# Substitutions in a minibinder against a CoA-binding domain-containing protein

The target was a CoA-binding domain-containing protein.

Target sequence: MIERVVRGMRTVAVVGASASPDRPSHQVARYLLDRGVDVVAVNPNLDELFGRPAYPTLLALPGPVDVVDVFRRPEAVPTIAEQAVALGAGALWLQFGVISEEGARIAAEGGLDVVVDRCLKVEHALLR

Starting binder sequence: SDEEIEEEMAEIVREIYEMGREENKNREDFALPRELWFEAHELYLRLREIIKNAENVTLDMKILLDVAYSLLDYAIKNAEDPEFKKEARVKLAQ

Structure prediction before any mutation:
Amino acid sequence: MIERVVRGMRTVAVVGASASPDRPSHQVARYLLDRGVDVVAVNPNLDELFGRPAYPTLLALPGPVDVVDVFRRPEAVPTIAEQAVALGAGALWLQFGVISEEGARIAAEGGLDVVVDRCLKVEHALLR
Amino acid sequence: SDEEIEEEMAEIVREIYEMGREENKNREDFALPRELWFEAHELYLRLREIIKNAENVTLDMKILLDVAYSLLDYAIKNAEDPEFKKEARVKLAQ
């Protein structure tokens, strides 16, 4: 599953993306963009990232994405999973420490691939 | 060859990553307890030595070193013991 998701991802929405270079969400977003992935930032407190528009929610995105990559508190994940399903995303990816059984169940029942407690940057770098 | 060096480095990065994965089975964040962090740091130093001795430093080699650094740094940020964090930050900065 992980290899399929990573090798097939062309567009990734980073939920909880940050303008702060010290944040993992910034570092992962920067990494993916530098590797030719179409990165879209989702954060209601952010107007832009890396010279590209940021969006307040997944439902505000201009189109579907292959992976929804989540850097939010576990409590927020069920809502994000519902939005990812409604958007027609291919996968829900929950970064380190983002563990939500309910969110994972919602996404899986909605037909998404689900990855939990892993780093998309690390998995991409290791697959080379 | 460059590809063989890159594969060696990738195996080292995977080892660091798996150390944190084993510790995270019952935890909410990527973390390395004190002893494992210093073991992972020794692996990071091996990556630096590999790059130091490489005839050509490829982009993939730089990425792999950066990934290892990021894992060690993230584990420091998630640690609670201030003496460990202080010691680890000094070691990582060297």

All structures and all effects of substitutions were predicted by computation, and none was measured.

## 1. Y74N

Y74N left predicted binding about unchanged, so the starting binder remained the baseline. In binder helix 3, the tyrosine had rested against target P24 and F96, whereas asparagine hydrogen-bonded to target Q27. Binder L71 also lost target F96, while binder E18 gained a salt bridge to target R118 and binder R27 a backbone hydrogen bond to target G97. The new polar contacts may have offset the lost packing.

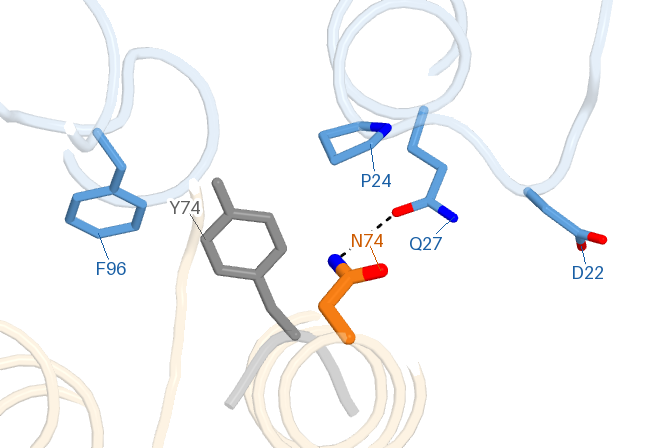
Y74N, with the old side chain in gray, the new one in orange and target D22, P24, Q27 and F96 in blue. Here and below, any dashes link polar atoms that lie close in one sampled model; the text follows the consensus of the predictions, so the two can differ.

## 2. Y17K

The Y17K design was predicted to bind worse and was dropped. From binder helix 1, the tyrosine had packed against target F96, V122 and E123 and hydrogen-bonded to E123. The lysine variant could not be placed reliably on the target. Although lysine could in principle pair with a glutamate, its flexible chain was probably a poor replacement for a broad ring.

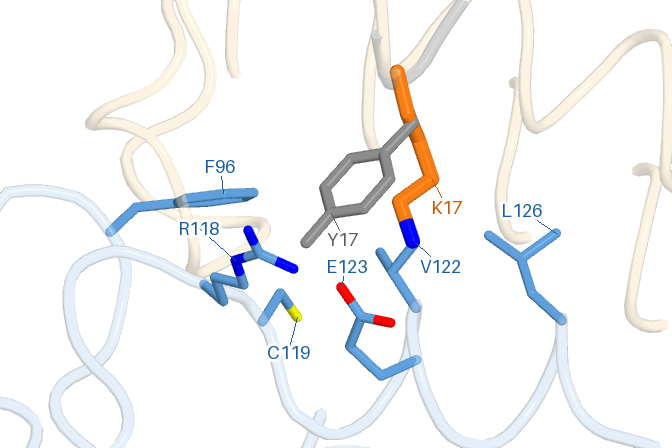
Y17K laid onto the baseline pose, near target F96, V122, E123 and L126.

## 3. K25R and E28K

Together, K25R and E28K were predicted to stabilize the complex, and this design became the baseline. Binder position 25, in helix 1, had no consistent target contact before or after. In the following loop, E28 had grazed several target residues, including I99 and D117, and K28 brushed only those two. Binder R14 gained a hydrogen bond to the backbone of target L126. Removing a negative charge near target D117 may have helped, but neither substitution was tested alone.

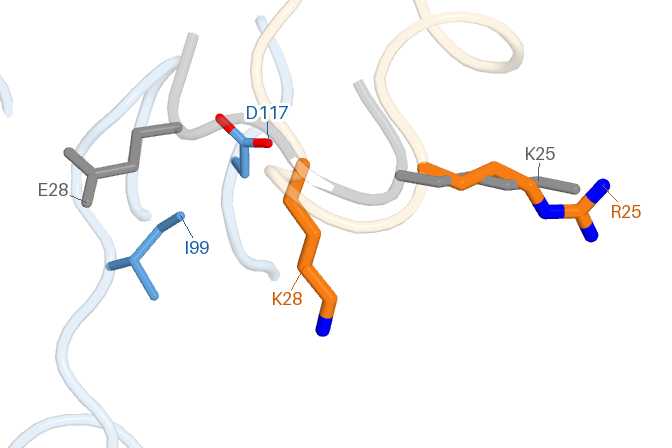
E28K and K25R with target I99 and D117, the old binder laid onto the new pose.

## 4. G20A

G20A was predicted to destabilize the complex and was not kept. Neither residue at this position in binder helix 1 made a lasting contact with the target, so the contacts did not explain the cost of the added methyl group.

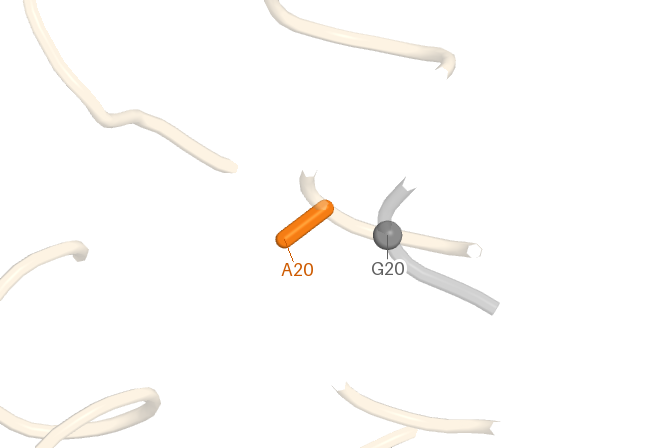
G20A, with no target residue close enough to be drawn.

## 5. R89K

R89K made no appreciable difference to predicted binding, and the baseline stood. The exchange preserved a positive charge in binder helix 4, at a position where neither side chain engaged the target.

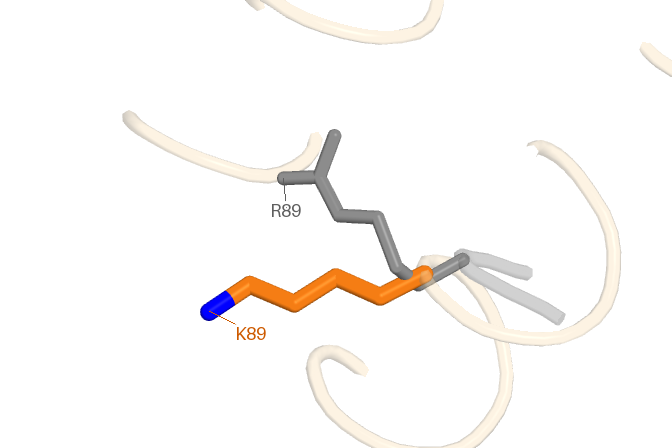
R89K, with no target residue within drawing range.

## 6. R14W

With R14W, the binder was predicted to bind far worse, and arginine was retained. This helix 1 residue had lain against target L126 and hydrogen-bonded to its backbone. No dependable arrangement of the complex emerged with tryptophan. Its rigid, bulky ring may have been unable to reproduce arginine's combination of a slender stem and a polar tip.

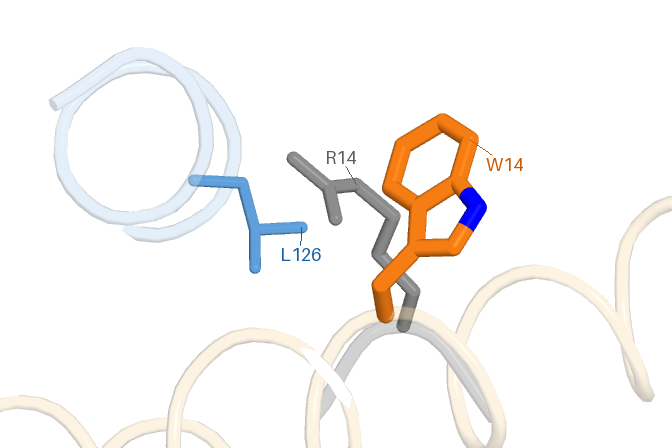
R14W beside target L126.

## 7. E3G and R27W

The pair E3G and R27W was predicted to destabilize the complex greatly and was discarded. Binder E3, in helix 1, had only skimmed target R128, and binder loop residue R27 had similarly slight contact with target I99. The variant's placement was uncertain. Glycine can weaken a helix and tryptophan can crowd a loop, but the loss could not be assigned to either.

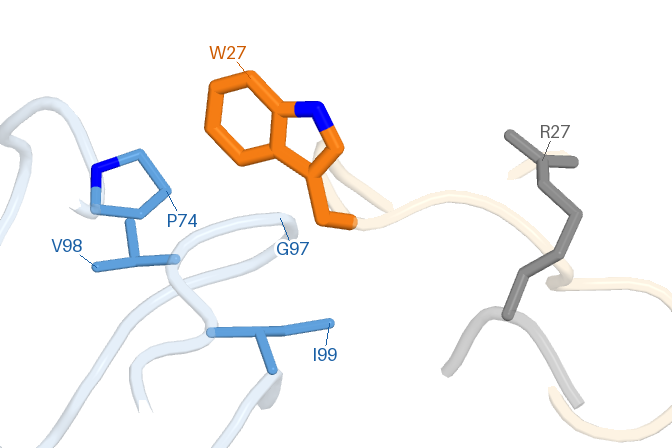
R27W laid onto the baseline pose, with target P74, G97, V98 and I99.

## 8. Y17H

Y17H gave a design predicted to bind far worse, leaving the baseline in place. The binder's tyrosine had contacted target F96, V122, E123 and L126, with a hydrogen bond to E123. With histidine, as with lysine, the complex could not be modelled with confidence. Both results suggested that this largely nonpolar patch suited tyrosine's large ring and the reach of its hydroxyl.

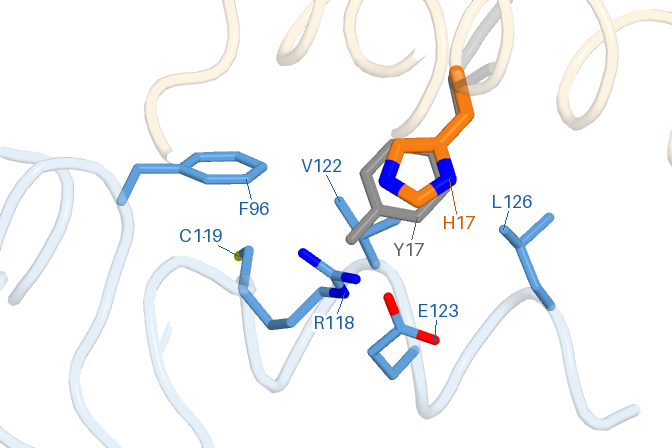
Y17H among target F96, R118, C119, V122, E123 and L126.

## 9. S70Q

Predicted stability was about the same with S70Q, which was not carried forward. The serine in binder helix 3 had hydrogen-bonded to target K121, which the longer glutamine only brushed. Binder Y74 also lost its packing against target P24, and binder K77 its hydrogen bond to the backbone of target D22. These contacts appeared dispensable in this setting.

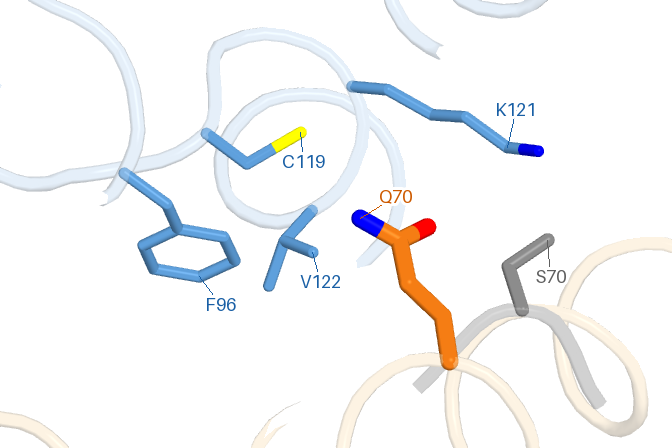
S70Q with target F96, C119, K121 and V122.

## 10. V13L

V13L was predicted to destabilize the complex, so valine stayed. Both side chains, in binder helix 1, sat against target L126. Binder E6 and L64 gained packing against target R128, but binder Y17 lost its packing against target E123. The larger leucine may have shifted the helix enough to disturb the tyrosine's fit.

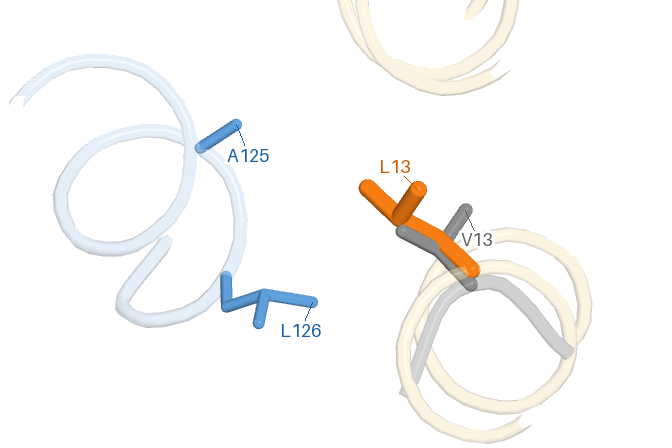
V13L next to target A125 and L126.

## 11. A31E

The A31E design was predicted to bind better and became the baseline. Neither residue at this site in binder helix 2 held a contact with the target. Elsewhere, binder D29 came to rest against target G97, and binder R14 lost its hydrogen bond to the backbone of target L126. The benefit may have been indirect, perhaps through the neighboring loop.

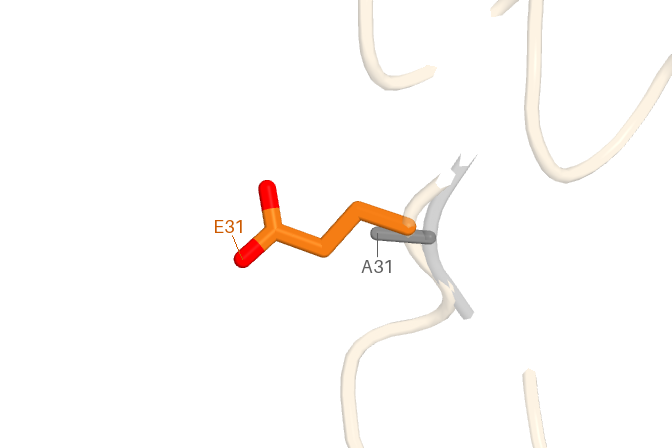
A31E, with no target residue near enough to show.

## 12. A10E and D29I

Combining A10E with D29I was predicted to destabilize the complex severely, and neither was kept. In binder helix 1, A10 had lightly touched target L126 and R128. E10 formed a salt bridge with that arginine, while binder E7 lost its own. In the binder loop, I29 packed against target I99 and D117, replacing the aspartate's contact with G97 and backbone hydrogen bond to D117.

Binder Y17 lost target F96 and binder K28 lost target I99. These losses may have outweighed both the removal of a like charge near target D117 and new hydrogen bonds from binder R14 and Y74 to the target backbone. The two substitutions' effects were not separated.

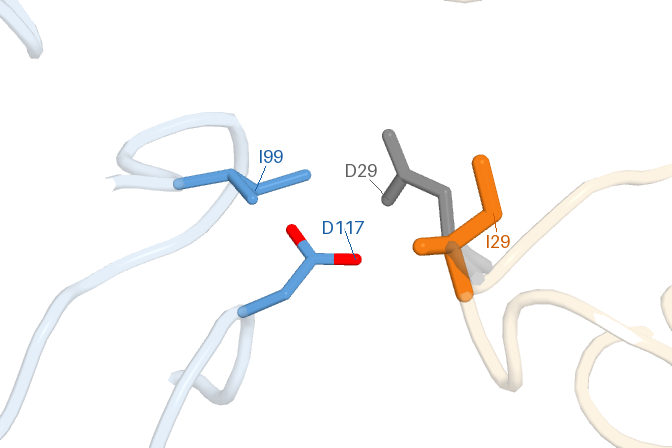
D29I with target I99 and D117, the old binder laid onto the new pose.

## 13. F30G and L71T

The design carrying F30G and L71T was predicted to bind far worse and was set aside. Binder F30, in helix 2, had met target F96, and binder L71, in helix 3, had met target F96 and V122. Neither replacement maintained a target contact. Binder K28 and D29 lost their packing too, although binder E18 gained a salt bridge to target R118. Stripping nonpolar cover from target F96 was a plausible cause, with each substitution's share unknown.

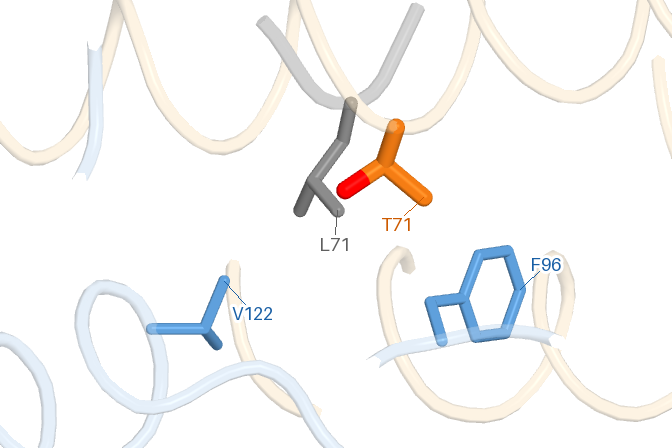
L71T facing target F96 and V122.

## 14. P33A

P33A was predicted to stabilize the complex and joined the baseline. This position in binder helix 2 had no persistent target contact with either residue. Binder E18 gained a salt bridge to target R118, while binder K28, D29 and F30 lost their packing against target I99, G97 and F96, respectively. Replacing proline may have relaxed the helix backbone, though the contacts alone did not account for the gain.

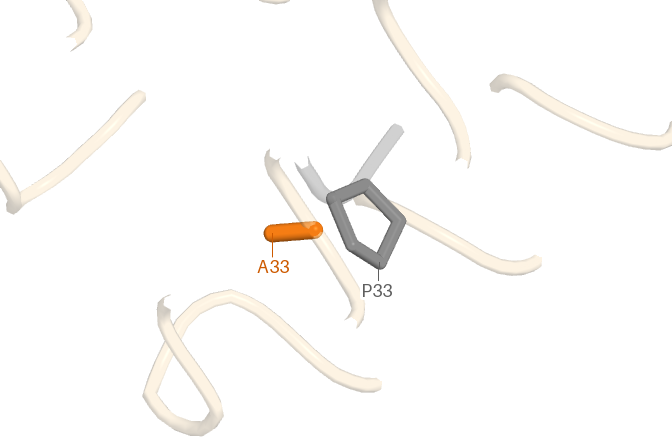
P33A, with no target residue close enough to appear.

## 15. R21L

With R21L, the design was predicted to bind worse and was rejected. The arginine in binder helix 1 had packed against target F96 and R118 and formed both a salt bridge and a backbone hydrogen bond with target D117. Leucine kept only F96. The bridge from binder E18 to target R118 also disappeared, as did packing between binder V67 and target K121. Arginine's polar contacts apparently outweighed any repulsion from target R118.

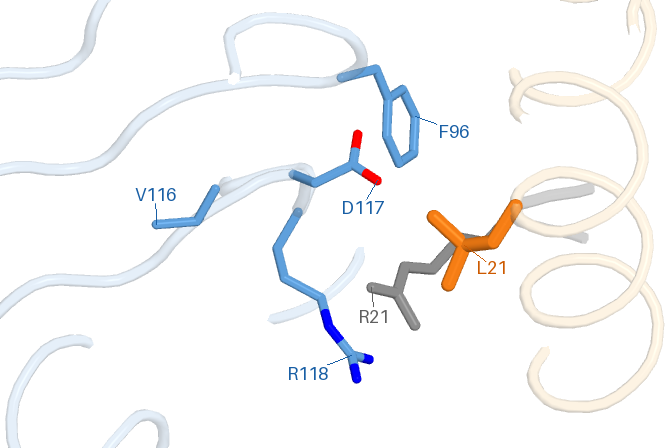
R21L with target F96, V116, D117 and R118.

## 16. Y74S

Y74S was predicted to destabilize the complex, and the baseline was unchanged. Serine gave up the binder tyrosine's packing against target P24 and F96 and formed nothing lasting in return. Asparagine had been tolerated here on an earlier baseline, possibly because it reached target Q27, which the shorter serine did not.

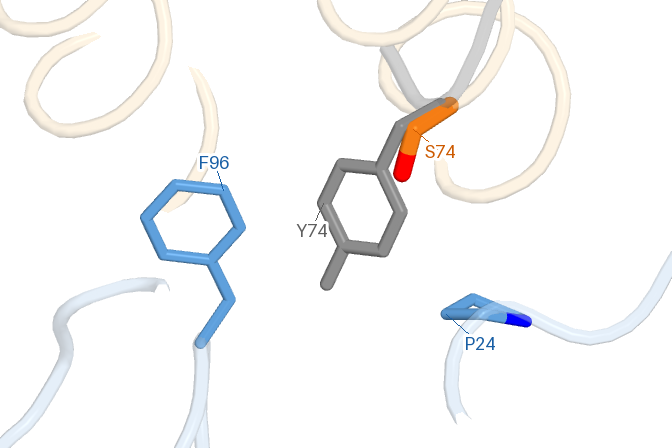
Y74S beside target P24 and F96.

## 17. L59I and Y74K

L59I and Y74K together yielded a design predicted to bind far worse, which was not kept. In binder helix 3, L59 had just reached target R35, and isoleucine made no consistent contact. K74 still lay against target F96 but no longer against P24. Binder V67 and S70 lost their contacts with target K121, and binder K77 its hydrogen bond to target D22. Helix 3 may have been unseated, though neither substitution could be blamed alone.

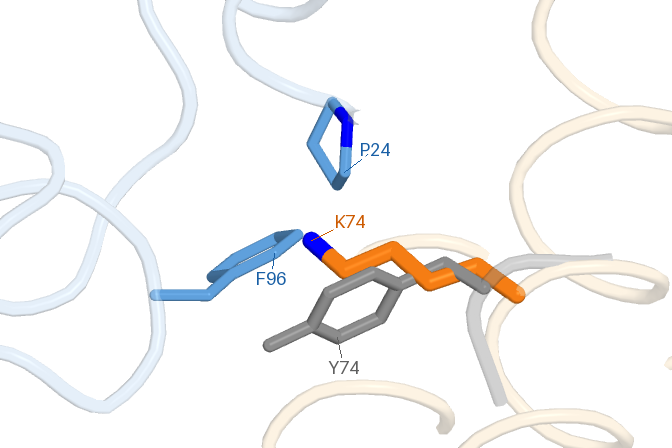
Y74K near target P24 and F96.

## 18. D66Y

D66Y was predicted to destabilize the complex strongly, so aspartate was retained. Its salt bridge from binder helix 3 to target K121 gave way to a glancing contact from tyrosine. The lost charge pairing was the likely cause, perhaps compounded by the ring's bulk.

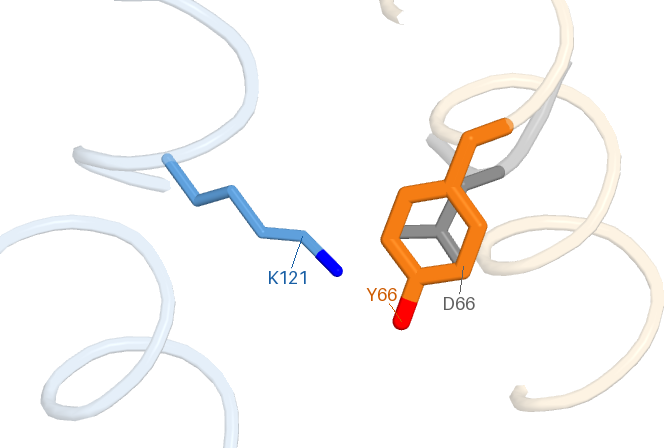
D66Y opposite target K121.

## Final design

The best design was design 14, which carried K25R, E28K, A31E and P33A. It was predicted to bind far better than the starting binder, and its interface was modelled with confidence.

Final binder sequence: SDEEIEEEMAEIVREIYEMGREENRNRKDFELARELWFEAHELYLRLREIIKNAENVTLDMKILLDVAYSLLDYAIKNAEDPEFKKEARVKLAQ

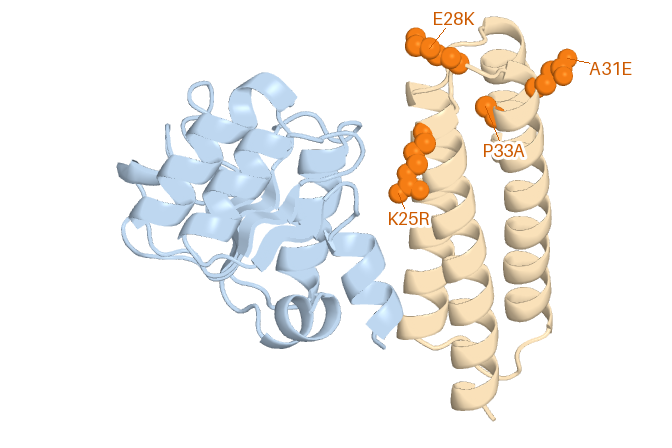
The whole final complex, with the target in pale blue, the binder in pale orange and side chains that differ from the start as orange spheres.

## What the predictions favored

Binder helices 1 and 3 carried the interface. In helix 1, the predictions favored tyrosine at 17 against target F96, V122 and E123, and a compact valine at 13 and arginine at 14 against target L126. Complementary charges lay alongside: in the final complex, binder R21 and R25 paired with target D117, and binder E18 with target R118.

In helix 3, they favored an acidic residue at 66 facing target K121. Nonpolar binder I63 met target Y31 and R35, binder V67 met target K121 and V122, and binder L71 met target F96 and V122. Binder position 74 suited a tyrosine against target P24 and F96, although asparagine was tolerated. The hydrogen bonds from binder S70 and K77 seemed less important.

The predictions disfavored lysine or histidine at binder position 17, serine at 74, extra bulk at 13, 14 or 20, and uncharged replacements at 21 or 66. Shrinking 30 and 71 together was also costly. The predicted gains came from leaving the main contact residues intact and changing the stretch from the end of helix 1 into helix 2, at positions that had little direct contact with the target.